A phenylalanine in a loop marks this site on an SRPBCC family protein, alongside a helix bearing both charged and oily side chains.

Target: MKAGQSHITSAVVKAEARSVFARMADAQKLHRWSFGTWKTEIGEDGLVRGTSLFDGSSIHLRIDAYETRHIIDYHLGVDPQKLVPRIQVRVVPGEHVGLDSGHSVLTFIAWRSEAMDDDRWRRLTASHEMEVMLIKAMIESGQF

Starting 64-residue minibinder: MTKEELVRKLKRLQNKGVSVQIEVMAKVAAGGGDEDTPEVKALKREVASIFKQIIETRAAILAQ

Modelled complex:
Amino acid sequence: MKAGQSHITSAVVKAEARSVFARMADAQKLHRWSFGTWKTEIGEDGLVRGTSLFDGSSIHLRIDAYETRHIIDYHLGVDPQKLVPRIQVRVVPGEHVGLDSGHSVLTFIAWRSEAMDDDRWRRLTASHEMEVMLIKAMIESGQF
Amino acid sequence: MTKEELVRKLKRLQNKGVSVQIEVMAKVAAGGGDEDTPEVKALKREVASIFKQIIETRAAILAQ
């Protein structure tokens, strides 16, 4: 019954899609917006390593950015050999959705794993709702 | 404030923000998706205040 759940949230950002995409794809900027990771290090293998603010555990992240489509897959896991895509970001140019090119739509998608109980899932989805609004606010105020 | 104190403040702000955001989502759902009711607007103002504090706290940590 809980398998296959997903959550989608979006915000309109007063910035061009290319600019928003570049910020979201930059591993060195994760700490500016992500609730789940504060300290991040980029290893020589290109893998991002972080520490969970919630329990101090190590988290591994691989960012697969697809520039022509403005799609970013965030592959996550404790075991760097078993990273799976849990989160996707897509940035849609404003002109494709009835806005001008100075705007874009930032969309977060999350997929629930079988291991996530309801409380963990609610916290994740609420975090994503906050994160898209935070990113919008920071970009539009020049604080990103 | 020390860096450790700022990190604890950030964790508290994030937890509070998530709790208020869960309430926003519950009220929107109860209102059939309406994001503009007075109750939702008041909660969103609270979230906005928490966002400002999160941004300020993250900046202070980075300045250490």
């Amino acid at each position: 019954m809980k398998a296959g759940q997903s959550h989608i949230t979006s915000a309109v950002v007063k910035a061009e899609a290319r600019s928003v995409f570049a910020r979201m794809a930059d591993a060195q900027k994760l700490h500016r917006w992500s609730f789940g990771t504060w300290k991040t290090e980029i290893g020589e293998d290109g893998l991002v390593r972080g520490t969970s603010l919630f329990d101090g555990s190590s988290i591994h992240l691989r960012i697969d950015a697809y520039e022509t489509r403005h799609i970013i897959d965030y592959h996550l896991g404790v075991d760097p050999q078993k990273l799976v895509p849990r989160i996707q970001v897509r940035v849609v140019p404003g002109e494709h959705v009835g806005l001008d090119s100075g705007h874009s739509v930032l969309t977060f998608i999350a997929w629930r794993s079988e291991a996530m109980d309801d409380d963990r899932w609610r916290r994740l989805t609420a975090s994503h709702e906050m994160e898209v609004m935070l990113i919008k606010a920071m970009i539009e105020s020049g604080q990103f | 404030m020390t860096k450790e104190e700022l990190v604890r403040k950030l964790k508290r702000l994030q937890n509070k923000g998530v709790s208020v955001q869960i309430e926003v989502m519950a009220k929107v759902a109860a209102g059939g998706g309406d994001e503009d009711t007075p109750e939702v607007k008041a909660l969103k103002r609270e979230v906005a205040s928490i966002f400002k504090q999160i941004i300020e706290t993250r900046a202070a940590i980075l300045a250490q």

The binder meets that phenylalanine, target F35, and its surroundings with two helices. Every structure and outcome here is computed, not measured. Each mutant is made from the running best, and residues belong to the binder unless marked as the target's.

Does K11M/I55V bind more tightly than the starting design?

Result: Yes, tighter binding is predicted, and it becomes the running best. On helix 1, M11 gives up lysine's hydrogen bond to the target L53 backbone but lies against target L53 and D55. On helix 2, the shorter V55 largely withdraws from target L134 and M138. These contacts do not readily explain the gain.

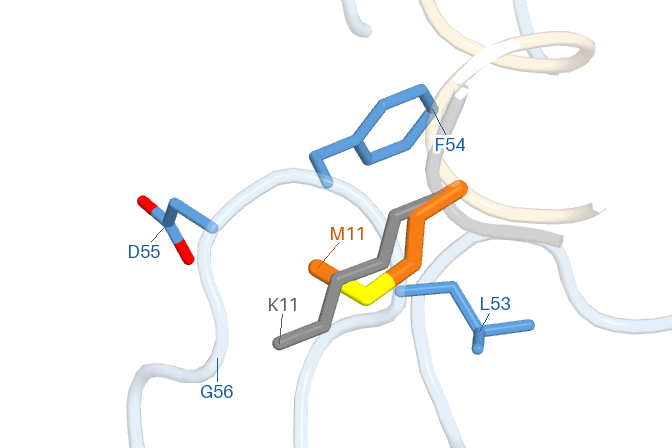
K11M near target L53 and D55, with the old side chain gray, the new orange and target residues blue. Here and below, any dashes link polar atoms that lie close in one sampled model; the text goes by what most predictions agree on, which may be fewer bonds.

Is V18Q/Q21H favourable or unfavourable for binding?

Result: Strongly unfavourable, as modelled. Q18 keeps valine's contacts with target F35 and F54 but loses target R123 and S127. Further along helix 1, H21 hydrogen-bonds to target E129, while M25 loses target T125 and E129. A polar amide may sit poorly beside the two aromatic rings.

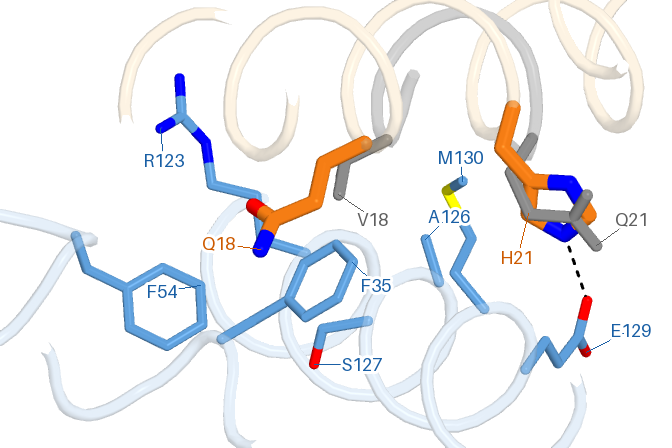
V18Q/Q21H with target F35, F54 and E129.

Might V18A/R58D be expected to bind more poorly?

Result: Yes, much more poorly. The mutant cannot be placed reliably on the target. Alanine trims an interface valine, and aspartate is probably too short and too acidic to replace the hydrogen bonds from R58, on helix 2, to the backbone of target H31, R32 and S34.

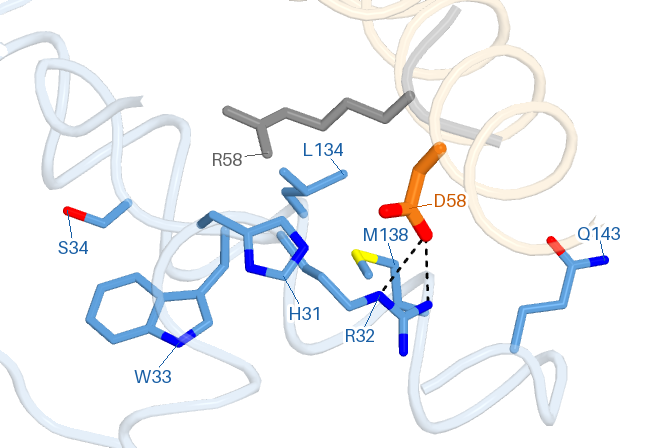
R58D with target H31, R32 and S34.

Gain, loss or no change from Q21E/R58M/L62N?

Result: A predicted loss. E21 brings a negative charge close to target E129, M58 forfeits arginine's hydrogen bonds, and N62 leaves target R32. Repulsion and lost bonding plausibly both contribute.

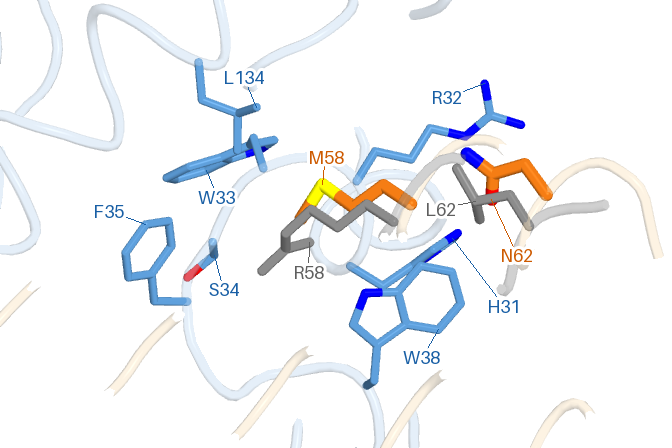
R58M/L62N with target H31, R32 and W38.

I need a binder at least as good as the running best. Does F51L/A59Q clear that bar?

Result: Yes, it is predicted to surpass it, and both substitutions carry forward. On helix 2, L51 keeps target M133 and L134 and exchanges target A137 for M130, perhaps fitting this oily patch better than a rigid ring. Q59 adds a hydrogen bond to the target Q143 backbone, where alanine had no lasting contact.

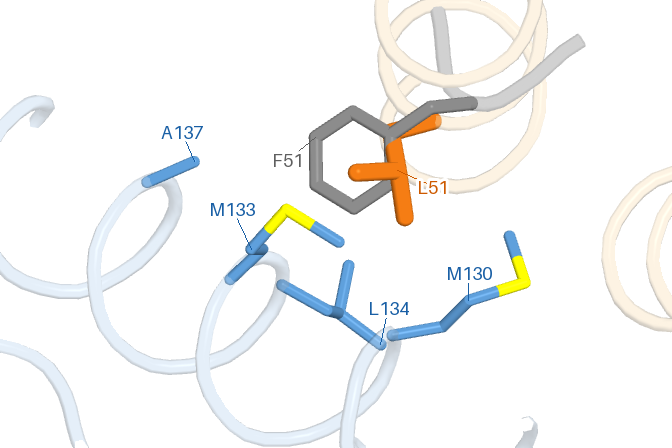
F51L with target M130, M133 and L134.

Does V18A/Q21L still hold onto the target as well as before?

Result: No, its predicted hold is far weaker. No dependable bound arrangement emerges. V18 had touched target F35, R123 and S127, and Q21 target A126, E129 and M130, so the pair probably disturbs the middle of the interface.

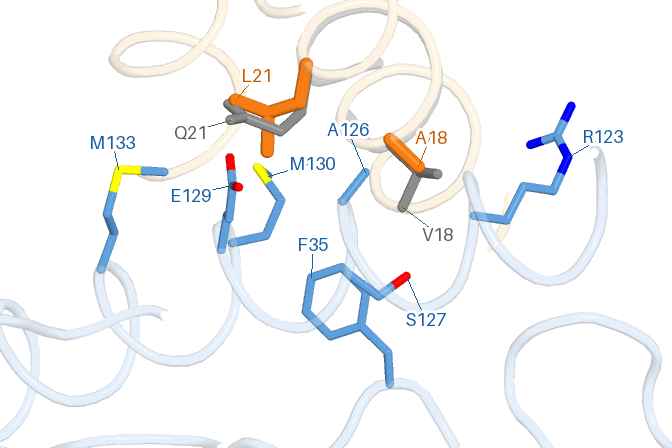
V18A/Q21L with target F35, R123 and E129.

Does Q21Y/M25Y/I54V bind more tightly than the running best?

Result: No, less tightly, by prediction. Y21 hydrogen-bonds to target E129, Y25 trades target E129 for R122 and bonds to target T125 and A126, and V54 stays against target L134. The added bonds leave the loss unexplained.

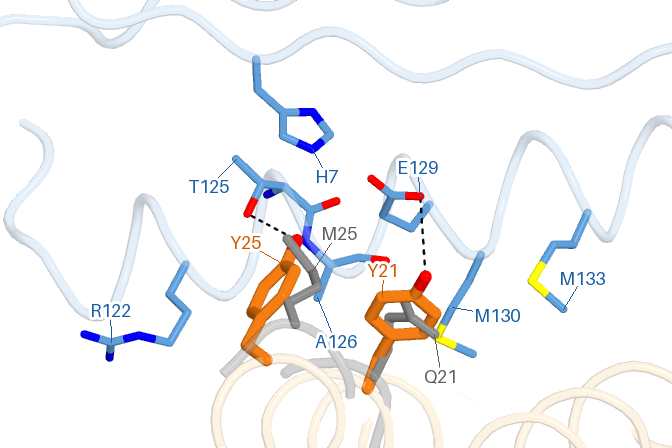
Q21Y/M25Y with target T125, A126 and E129.

Is M25A/V47Y/L62R favourable or unfavourable?

Result: Its computed effect is very unfavourable. A25 abandons methionine's contacts with target T125, A126 and E129, while Y47 settles against target M130. R62 bonds to the backbone of target Q143 and F144 but approaches the positive target R32. Lost packing and repulsion may outweigh the additions.

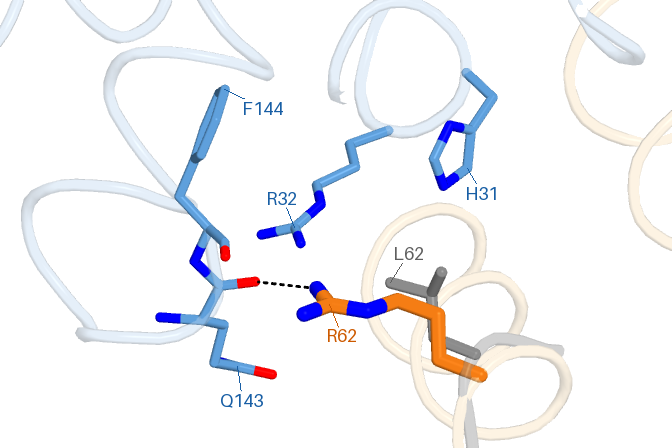
L62R with target R32, Q143 and F144.

Might Q14N/I22L/V47Q bind more poorly?

Result: Yes, poorer binding is expected. N14 still meets target F35, L22 shifts from target R123 to A126, and M25 loses target T125 and E129. Q47 presses a polar amide against target M130 and M133, possibly a poor match for methionines that valine only grazed.

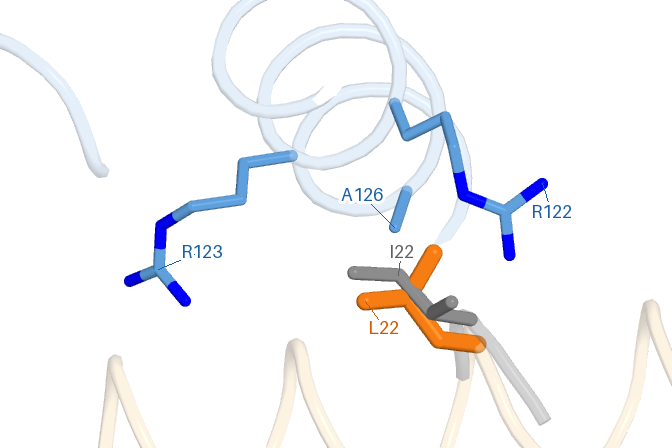
I22L with target R122, R123 and A126.

Gain, loss or no change from Q21E/L51T?

Result: A large predicted loss. E21 again faces the like charge of target E129. The small, polar T51 retains target L134 but loses target M130 and M133, probably leaving the oily patch poorly covered.

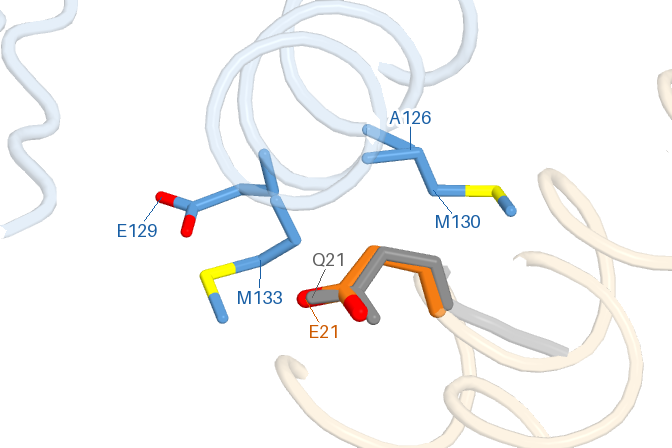
Q21E with target A126, E129 and M130.

Is Q14L/V47F/L51F at least as good as the running best?

Result: No, it is predicted to fall far short. L14 adds target L53 and F54, and F47 rests on target M130 and M133. However, positions 21 and 51 both lose target M130, suggesting that the two new rings crowd this patch.

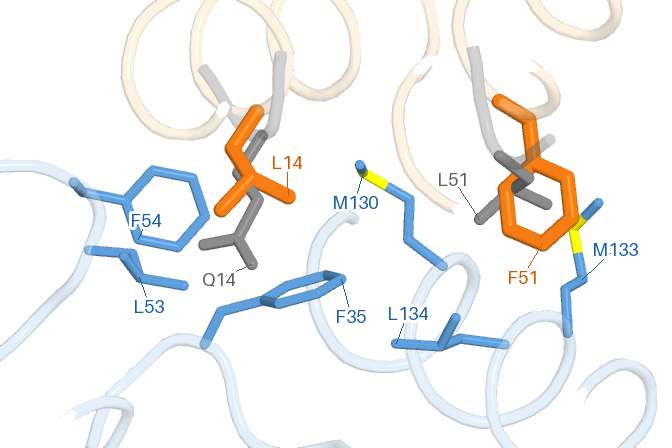
Q14L/L51F with target F35, F54 and M130.

Does Q21L/I22W/V47I hold on as well as the running best?

Result: No, it holds far less well in the model. L21 keeps glutamine's neighbours but offers target E129 no polar group, and I47 lies against target M130 and M133. W22 trades target R123 for A126, and its bulk may be why M25 loses target T125 and A126.

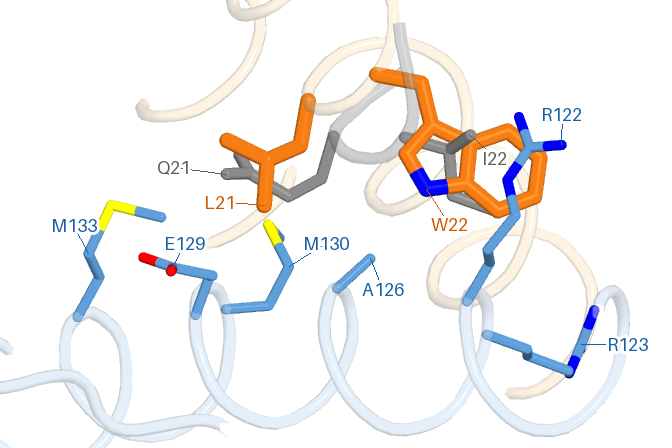
Q21L/I22W with target R122, A126 and E129.

Does Q21N/L51A/L62F bind more tightly?

Result: No, much weaker binding is predicted. Its placement is too uncertain to read contacts from. Shortening Q21 and L51 plausibly loosens both binder helices from the target helix around M130.

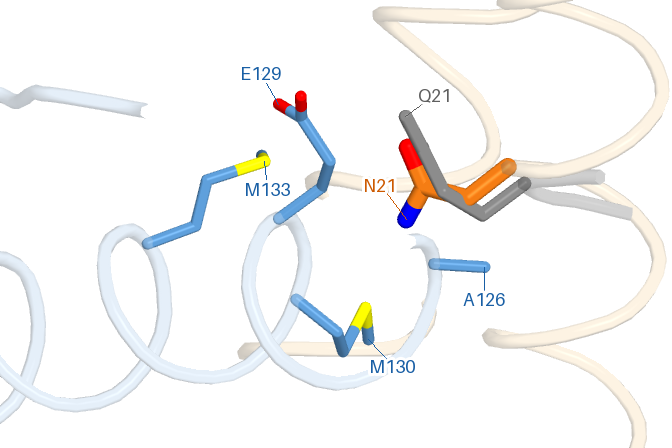
Q21N with target A126, E129 and M130.

Is M11K/Q59A/L62K favourable or unfavourable?

Result: Neither; the prediction looks neutral, and the running best stays. K11 touches target L53 as methionine did. A59 loses the bond to target Q143, while K62 gains one to the target F144 backbone despite nearing the positive target R32. Neither M11 nor Q59 seems essential, although opposing effects could cancel.

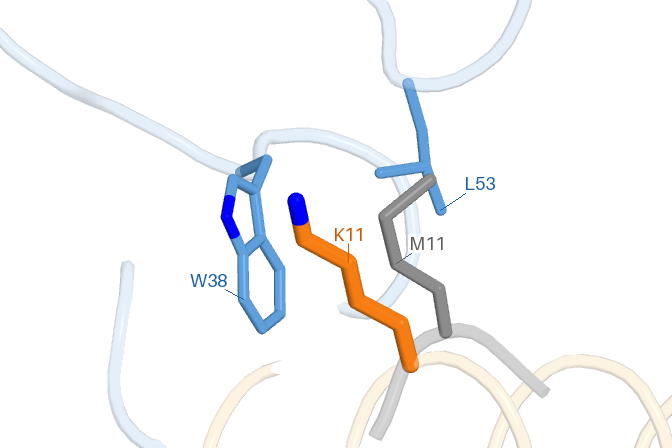
M11K with target W38 and L53.

Might Q14Y/M25V/L51F bind more poorly?

Result: Yes, far poorer binding is expected. Y14 adds target L53 and F54 and hydrogen-bonds to target S127, but V25 only brushes target E129, and F51 exchanges target L134 for F35. I54 and V55 lose target L134 and M138, respectively, suggesting that helix 2 shifts.

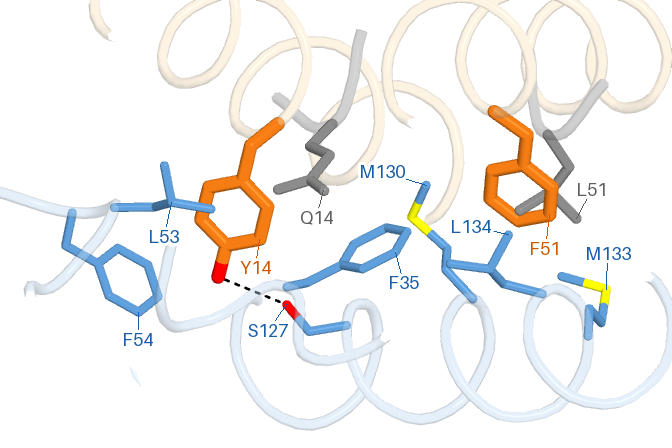
Q14Y/L51F with target F35, S127 and M130.

Gain, loss or no change from Q14F/S19D/L62W?

Result: A predicted gain, and all three join the running best. Where glutamine met only target F35, F14 nestles among target F35, L53, F54 and S127. D19 forms a salt bridge with target R123, whereas serine had no regular partner. W62 spreads over target H31, W38 and K39, replacing a leucine that hardly engaged. Any of the three could contribute.

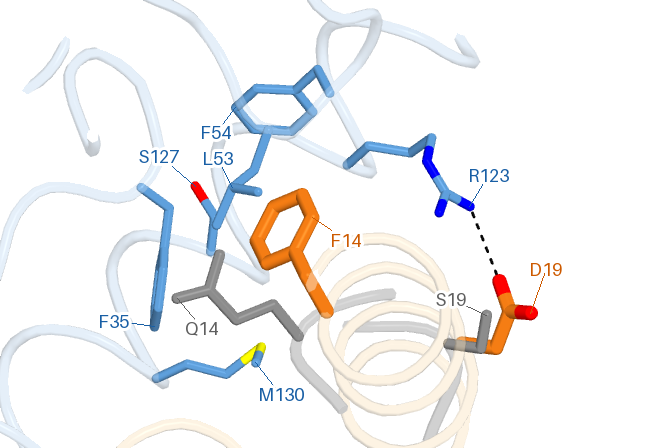
Q14F/S19D with target F35, F54 and R123.

Does F14Y/D19N clear the bar set by the running best?

Result: No, its predicted binding falls far short. Y14 keeps target F35, L53 and F54 but loses target S127, and N19 reduces the salt bridge with target R123 to a hydrogen bond. The cost may come from a hydroxyl in an oily pocket, the missing charge, or both.

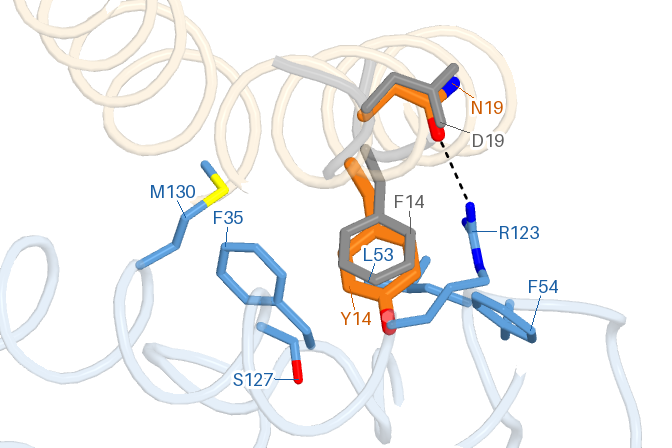
F14Y/D19N with target F35, R123 and S127.

The best design overall carries K11M/Q14F/S19D/F51L/I55V/A59Q/L62W and is predicted to bind far better than the start, with a confidently modelled interface.

Final sequence: MTKEELVRKLMRLFNKGVDVQIEVMAKVAAGGGDEDTPEVKALKREVASILKQIVETRQAIWAQ

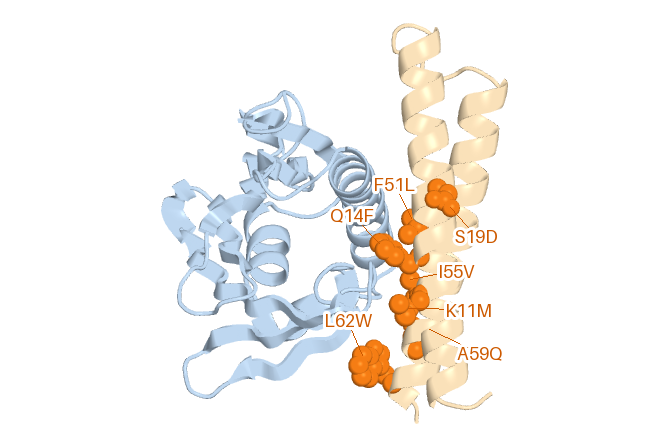
The final complex, target pale blue and binder pale orange, with side chains that differ from the start as orange spheres.

Because substitutions always come in groups, each position's preference is an inference. On helix 1, the predictions favour phenylalanine at 14 against target F35, L53 and F54, a compact valine at 18, and aspartate at 19 opposite target R123. They also favour keeping Q21 as a neutral partner for target E129, with I22 and the long M25 lying along the target helix. On helix 2, they favour leucine at 51 on the target methionines, arginine at 58 bonding to the target R32 backbone, and tryptophan at 62 against target W38.

The predictions argue against a negative charge beside target E129, smaller side chains at 18, 25 or 51, and larger ones at 47. Every mutant that replaces V18, Q21, M25 or R58 fares worse, and added hydrogen bonds or contacts do not by themselves ensure better predicted binding.